Engineer: A glutamate near the start of a helix sits in the middle of the site on our target, an IS110 family transposase.

The target sequence is: MDQNSTIIAVVELSQSSWLVAGMLPGVERQPRKKLEPNPERLLGLLHRWRDEAVKASRTITRIALAFEAGRSPPRYRVEENL

The starting antibody Fv is: VH: EVQLLESGGGLVQPGGSLRLSCAASGITLRDGNAMYWVRQAPGKGLEWIGSIIIEEGDYTYYADSAKGRFTISRDNSKNTLYLQMNSLRAEDTAVYYCARSISLKDENKNLWGQGTLVTVSS VL: DIQMTQSPSSLSASVGDRVTITCQASESAFLNFLAWYQQKPGKAPKLLIYRASNLLSGVPSRFSGSGSGTDFTLTISSLQPEDFATYYCQQVLMGVTIPRTFGGGTKVEIK

Here is the predicted structure of the unmutated complex.
Amino acid sequence: MDQNSTIIAVVELSQSSWLVAGMLPGVERQPRKKLEPNPERLLGLLHRWRDEAVKASRTITRIALAFEAGRSPPRYRVEENL
Amino acid sequence: EVQLLESGGGLVQPGGSLRLSCAASGITLRDGNAMYWVRQAPGKGLEWIGSIIIEEGDYTYYADSAKGRFTISRDNSKNTLYLQMNSLRAEDTAVYYCARSISLKDENKNLWGQGTLVTVSS
Amino acid sequence: DIQMTQSPSSLSASVGDRVTITCQASESAFLNFLAWYQQKPGKAPKLLIYRASNLLSGVPSRFSGSGSGTDFTLTISSLQPEDFATYYCQQVLMGVTIPRTFGGGTKVEIK
């Protein structure tokens, strides 16, 4: 996985909120955001993070998502060309 | 109380343009959930047209049927969402609804407007 | 290219009957984000069920939702006269866009 072109986002799921943590190429701070459970809000956040990495002079070709909810095994999704 | 009210529908010829408005009251668009447009052709089912995600910087998304022809925007000072429709075709004839995305946190704000009719006909 | 198949397209039933409506998607719903809506003639759709099985407050307990992945069910345990309506499922997918794909609808008629 090319870490210079990939955003990694980990989503901790609960009934009332999604806690999202990101690793953005070229950005020193690892951002975190608490969202109401809503797919549109998550996509918007991921696009804002892509724009943030682009301002740090990186080309983003994909976002790797990992989801975890307590005792459930993590689920993974990789999206390209977001 | 909390309401979404669409307006701006009417009769328009093919190739024409129309701008629909969705005025919100009792909620503020700036800090709300995602908003979207859904249409329903006469006697047909519901079709998602596009969404706007405001909290993160007004990101917009469109169905293939709308991409390149329709634009979602908003005006915070008027607390109003817009759907600009260009290059209209007969198959765009429908009632157009605006809606707020689902929130269990605030169930009385899971809203649809009453709809506004757009008729595209020669 | 995502398709939602809702069955049946229409049905007739008597007051008190158990009614089952199904929704099948060509791809798995993102985190079980499947909603059920009720629409009466001339009115906007009304949300009944969120995330497959979460009944909104104020919705009668005779309504329930179940399922996961690609197969989802709306059940009305004891049909009432006010349940005459068309019912739609709605799936959310995560990707380049977030299409909110609706099923074709099920018209429920009271005998």

How do they meet?

Analyst: Every structure and outcome here is computed rather than measured. Numbering is sequential along each chain; H: and L: mark the heavy and light chains, and target residues have no prefix.

That glutamate, E40, forms a salt bridge with L:R100 and touches H:A34, H:I53 and L:I98. The light chain covers a hydrophobic patch including W18, P39, L42 and F67. The heavy chain follows the more polar face bearing R41, H47, R48 and D51.

Engineer: Predict the consequence of H:G32S for target engagement.

Analyst: Probably no change. The CDR-H1 glycine's backbone hydrogen-bonds to R41, which serine only grazes. Salt bridges to K33 also disappear, while H:Y36 gains a hydrogen bond to E40, perhaps compensating. The starting design remains the running best.

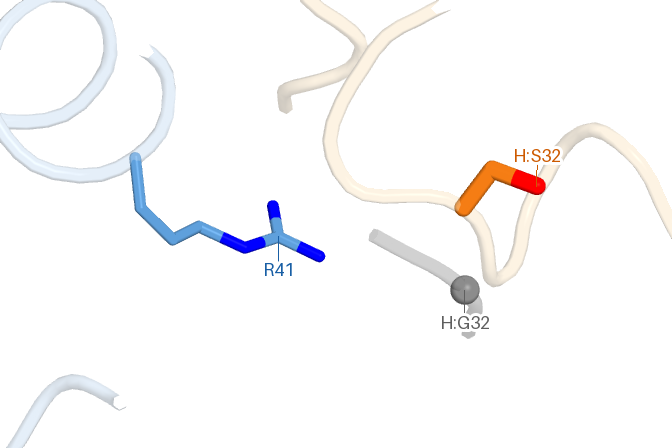
H:G32S is shown beside R41, with the old side chain gray, the new one orange and target residues blue. Each close-up shows one of several predicted models, with close polar atoms joined by dashes; a bond that most other predictions lack is treated as absent in the text.

Engineer: Is this binder improved by H:N33W+H:I53Q+H:E55K?

Analyst: It appears not; predicted binding worsens sharply. Beforehand, H:N33 hydrogen-bonds to R41, H:I53 rests against E40 and G44, and H:E55 pairs with K33 and R41. Lysine could repel those basic residues, but the candidate has no reliable placement, and blame cannot be divided.

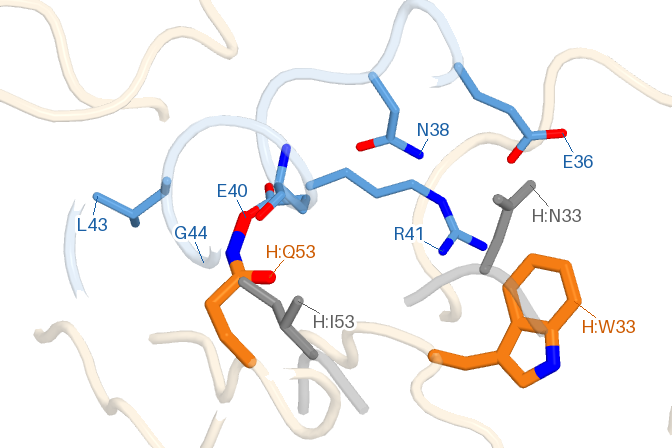
H:I53Q and H:N33W are shown with target residues including E40, R41 and G44.

Engineer: Would H:A34P likely compromise the binder's hold?

Analyst: Unlikely; the hold is predicted to tighten. Proline keeps alanine's contact with E40 and adds R41, and its ring may steady CDR-H1. In CDR-H2, H:E55 switches its salt bridge from R41 to R48 and settles against G44 and L45. This mutation is carried forward.

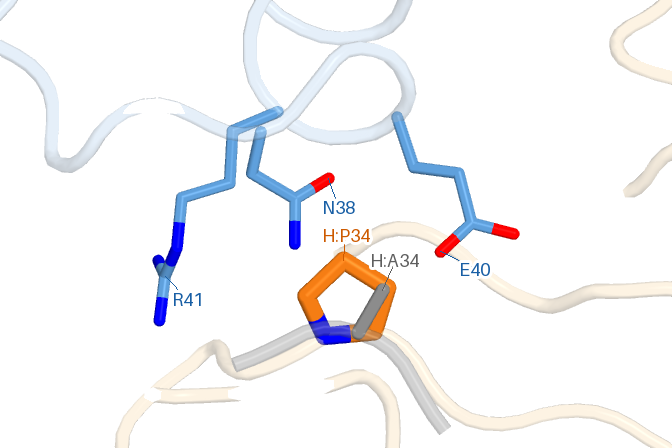
H:A34P is shown with N38, E40 and R41.

Engineer: Does H:N33G+H:E56L+L:F30W retain less affinity than the running best?

Analyst: Yes, it is predicted to retain far less, with no dependable bound arrangement. The mutations remove the side chains bonding H:N33 to R41 and H:E56 to R48. They also enlarge L:F30, which lies against W18, P39, L42 and F67. Lost polar pairing or crowding could each contribute.

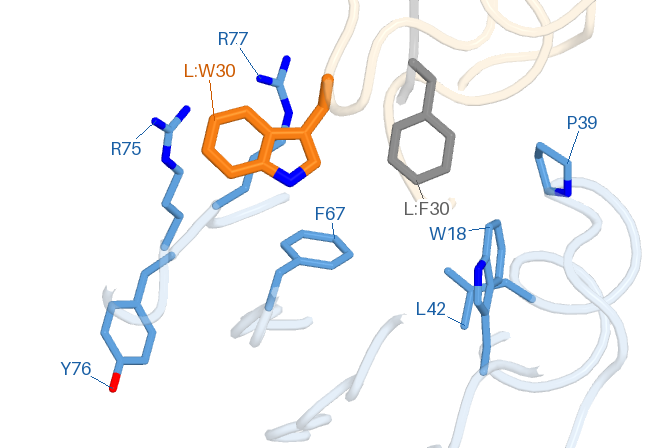
L:F30W is shown with target residues including W18, P39, L42 and F67.

Engineer: Give a verdict on L:T97V: tighter, looser, or same binding?

Analyst: The same, by prediction. Neither side chain at this CDR-L3 position touches the target consistently, which may be why exchanging a hydroxyl for a methyl matters little. Threonine stays.

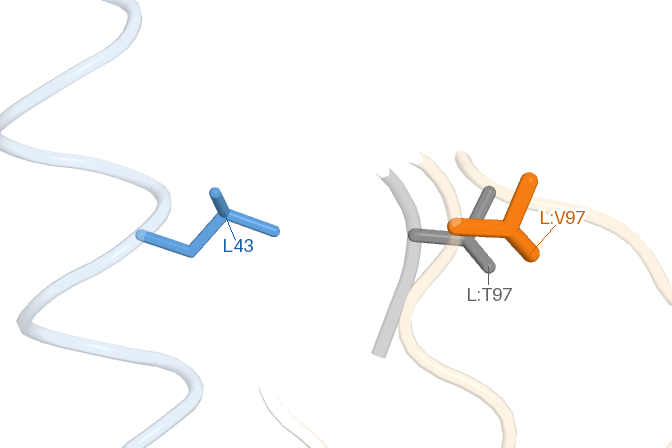
L:T97V is shown with L43.

Engineer: Predict how H:P34W+H:E55Y+H:Y59L affects engagement.

Analyst: Much weaker engagement is expected, and its geometry is uncertain. A bulky indole replaces the proline against E40 and R41, the charge pairing H:E55 with R48 goes, and leucine cannot reproduce the hydrogen bond from H:Y59 to D51. Any of these might be costly.

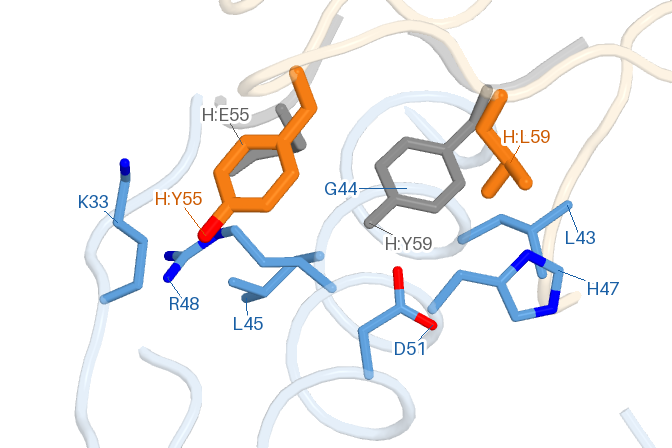
H:E55Y and H:Y59L are laid onto the earlier design's pose near H47, R48 and D51.

Engineer: Does L:L31F+L:G95L+L:V96W improve the binder?

Analyst: Apparently not; modelled binding worsens. L:F31 keeps L13 and W18 and adds F67. Two previously peripheral CDR-L3 positions engage: L:L95 meets P39, L42 and L43, while L:W96 reaches L43, L46, I63, L65 and E79. However, L:M94 loses P39 and L42, and H:G32 loses its bond to R41. The added bulk may displace better-fitting contacts.

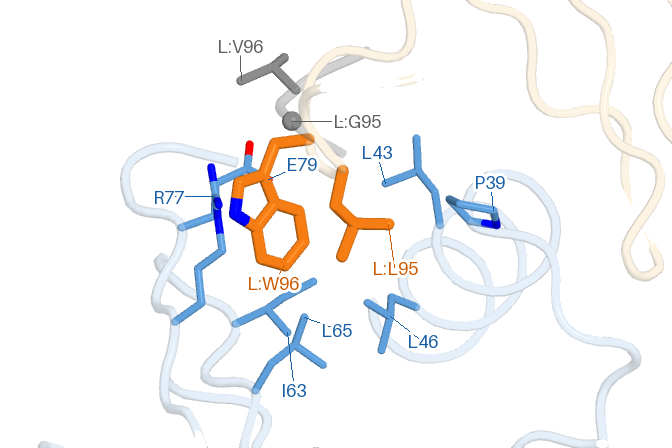
L:V96W and L:G95L are shown near P39, L43, L46 and L65, with the old binder laid onto the new pose.

Engineer: Would H:I53A+H:E55L+L:R51Y likely compromise the hold?

Analyst: Yes, severely, according to the prediction. Alanine shortens the side chain against E40, and leucine cannot form a salt bridge with R48. L:R51 in CDR-L2 only skims Q15, W18 and P37 beforehand. No credible complex emerges, so the cause stays open.

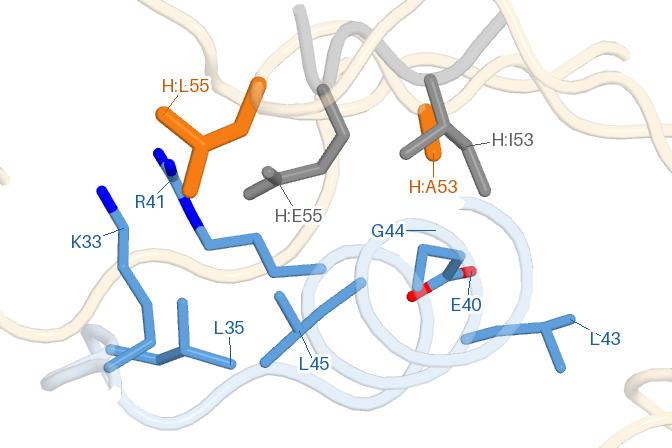
H:E55L and H:I53A are shown with target residues including K33, E40, G44 and L45.

Engineer: Does L:V92Y retain less affinity than the running best?

Analyst: Yes, its computed affinity is far lower. This CDR-L3 valine sits against P39, and here the loss belongs to one mutation. Tyrosine may be too large for the space, though without a trustworthy bound structure that is only an inference.

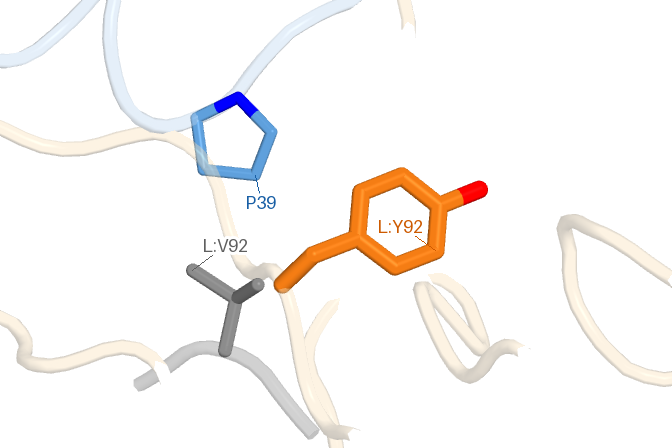
L:V92Y is laid onto the earlier design's pose beside P39.

Engineer: Your verdict on H:N33F+H:P34A+L:M94F: tighter, looser, or the same?

Analyst: Looser, as modelled. H:F33 loses asparagine's hydrogen bond to R41, and H:A34 keeps E40 but releases R41. L:F94 retains L42 and L43 while trading P39 and L82 for L46, L65 and R77. Letting go of R41 may outweigh anything that trade offers.

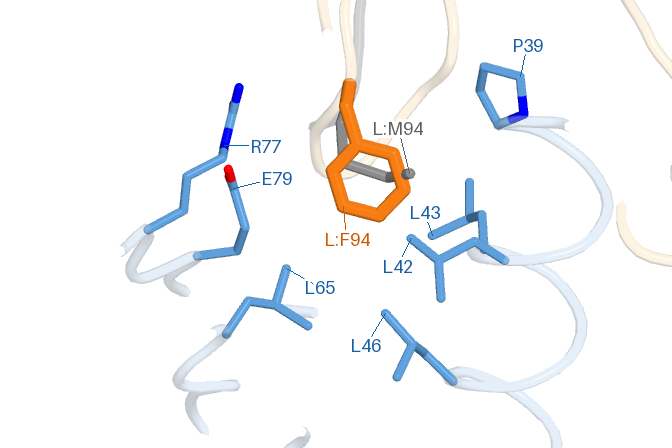
L:M94F is shown with target residues including L42, L43, L46 and R77.

Engineer: What do you predict for engagement with H:I53G+H:S103P+L:V92K?

Analyst: It is expected to be much weaker, with no settled binding position. Glycine removes the side chain against E40, proline removes the CDR-H3 hydroxyl that bonds to E36, and lysine puts a long, charged group where valine meets P39. That fits limited room at L:V92 without isolating it.

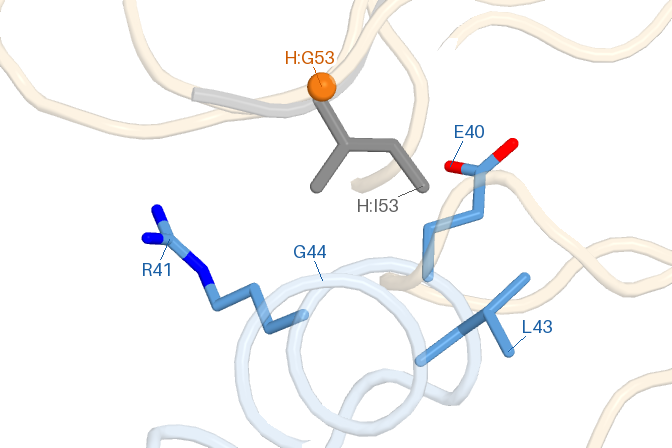
H:I53G is laid onto the earlier design's pose near E40, R41, L43 and G44.

Engineer: Is the binder improved by H:G32D+H:I53V+H:E56G?

Analyst: It appears so; predicted binding strengthens, and all three mutations join the running best. Valine, still branched and hydrophobic, keeps the E40 contact, while H:P34 gains N38 and L:I98 gains P39. Yet H:D32 loses the backbone bond to R41, and H:G56 loses the salt bridge to R48. Closer seating around the start of the helix may compensate, but no single mutation earns the credit.

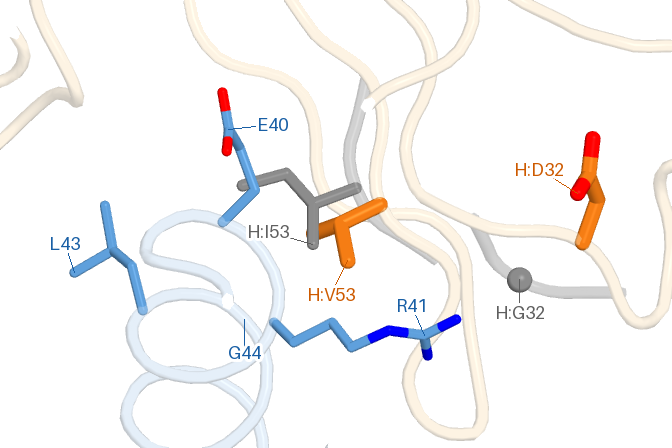
H:I53V and H:G32D are shown with E40, R41, L43 and G44.

Engineer: Is H:P34L+H:G56D+L:F30L likely to compromise the hold?

Analyst: Yes, a weaker hold is predicted. H:L34 keeps E40 and R41 but loses N38, and H:D56, like glycine, hardly reaches R48. L:L30 gives up the ring's contacts with P39 and F67, and L:I98 leaves P39 and L43. New contacts with Q15 and E40 seemingly cannot offset thinner hydrophobic coverage.

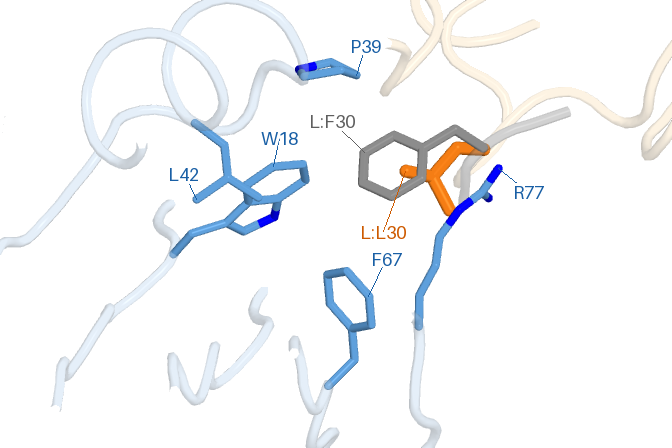
L:F30L is shown with W18, P39, L42, F67 and R77.

Engineer: Does H:N33F+H:P34L+H:Y59Q retain less affinity than the running best?

Analyst: Yes, far less is expected, and the candidate cannot be placed reliably. It gives up the asparagine bonded to R41 and the proline against N38, E40 and R41. Glutamine might still hydrogen-bond to D51, but lacks the ring that H:Y59 lays along H47 and R48. The losses may compound.

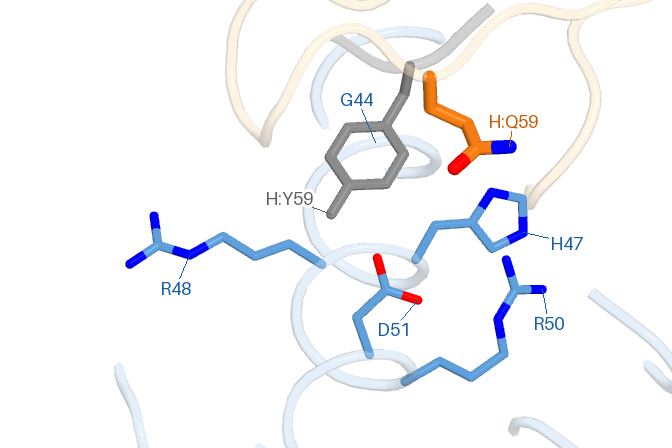
H:Y59Q is laid onto the earlier design's pose near H47, R48 and D51.

Engineer: Tighter, looser, or the same with H:I102H+L:N32D+L:P99I?

Analyst: Tighter, by prediction, so all three are carried forward. H:I102 in CDR-H3 only brushes E36 and N38, and histidine makes no consistent contact. Neither light-chain position engages steadily before or after. Elsewhere, H:Y36 gains a hydrogen bond to N38 and H:L104 meets S16. The loops may shift, but contacts at the mutated positions do not explain the gain.

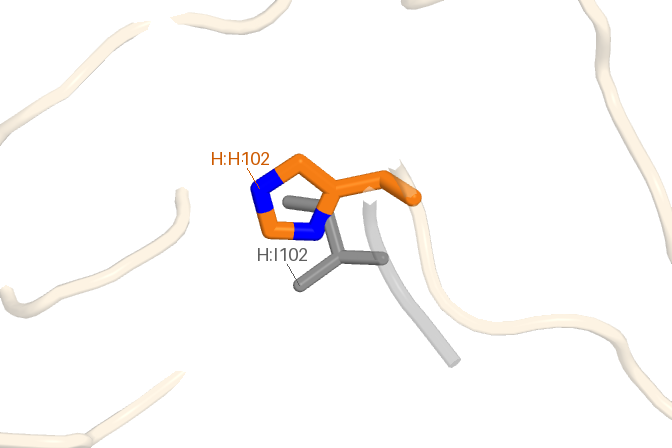
H:I102H is shown with no target residue close enough to be drawn.

Engineer: Predict the consequence of H:P34A+L:G95N+L:I98K.

Analyst: Probably no change in engagement, so the running best stands. Alanine only grazes proline's partners, lysine loses isoleucine's contacts with P39, E40 and L43, and L:N95 stays peripheral. H:N33 also loses its R41 bond. Compensation may come from H:S101 bonding to E40, L:F30 reaching L42 and L:M94 reaching P39.

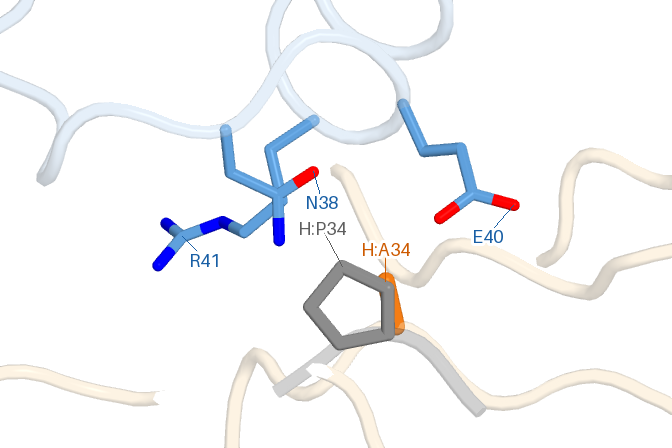
H:P34A is shown with N38, E40 and R41.

Engineer: Is the binder improved by H:D32P?

Analyst: It appears not; computed binding is essentially unchanged. Proline rests against R41, which aspartate scarcely touches, but the hydrogen bonds from H:N33 to R41 and H:Y36 to N38 disappear. The effects may cancel, and aspartate stays.

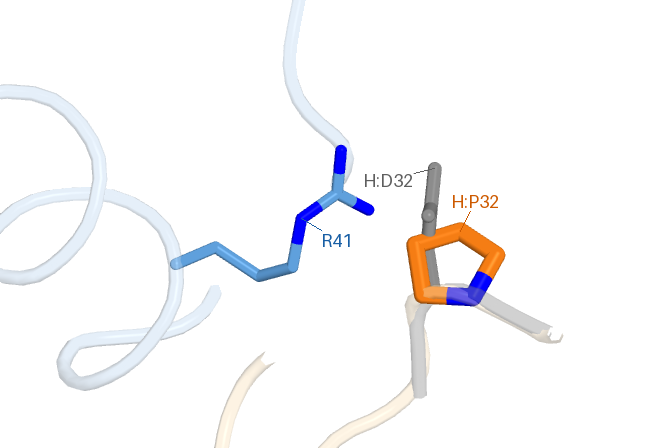
H:D32P is shown beside R41.

Engineer: Would H:D32Y+L:G95I+L:V96S likely compromise the hold?

Analyst: Unlikely; the modelled hold stays about the same, and the mutations are not kept. All three original residues merely skim the target. Tyrosine and isoleucine find no steady partner, and serine brushes E80, N81 and L82. L:M94 gains P39 while H:N33 loses its R41 bond, possibly an even exchange.

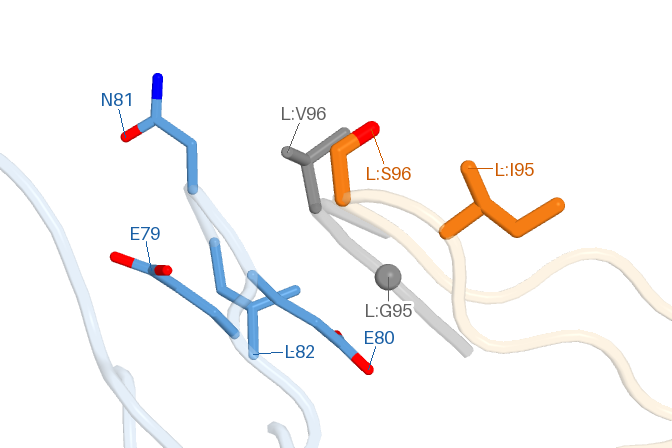
L:V96S and L:G95I are shown with E79, E80, N81 and L82.

Engineer: Which design is best overall?

Analyst: The one carrying H:G32D+H:A34P+H:I53V+H:E56G+H:I102H+L:N32D+L:P99I. It is predicted to bind far better than the start, with a confidently modelled interface.

Its sequence is: VH: EVQLLESGGGLVQPGGSLRLSCAASGITLRDDNPMYWVRQAPGKGLEWIGSIVIEGGDYTYYADSAKGRFTISRDNSKNTLYLQMNSLRAEDTAVYYCARSHSLKDENKNLWGQGTLVTVSS VL: DIQMTQSPSSLSASVGDRVTITCQASESAFLDFLAWYQQKPGKAPKLLIYRASNLLSGVPSRFSGSGSGTDFTLTISSLQPEDFATYYCQQVLMGVTIIRTFGGGTKVEIK

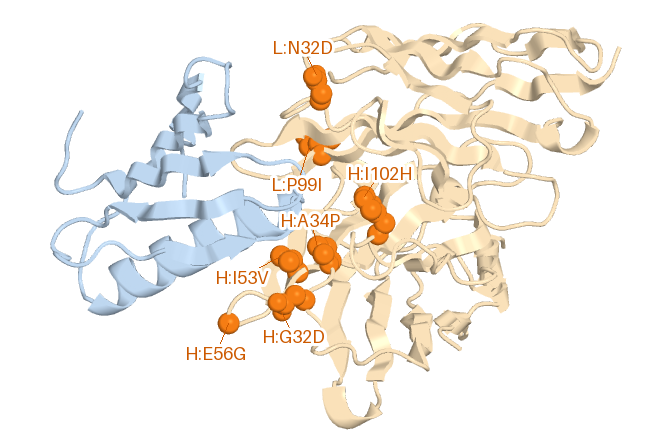
The whole final complex is shown with the target pale blue, the binder pale orange and side chains that differ from the start as orange spheres.

Engineer: What does this target want from a binder?

Analyst: The predictions favor compact, nonpolar side chains around the start of the helix: H:P34 against N38, E40 and R41, H:V53 against E40 and R41, and L:V92 against P39. Proline helps on its own, although alanine is tolerated in one later combination. Over the hydrophobic patch, the favored design places aromatic L:F30 and L:F33 alongside L:L31 and L:M94.

Its polar partners match the surrounding surface: basic L:R100 for E40, acidic H:E55 for K33, and the H:S103 hydroxyl for E36. H:Y59 and framework residue H:Y61 lay their rings along the helix and hydrogen-bond to D51 and H47, respectively. H:D32, L:G95 and L:T97 accept some variation, and residues without direct contact can still matter.

The clearest thing to avoid is tyrosine in place of L:V92. Every candidate replacing H:N33, H:E55, H:Y59 or L:F30 also fares worse, though always alongside other mutations. Overall, the predictions favor preserving those partners and a close fit around P39 and E40 over adding bulk to reach more surface.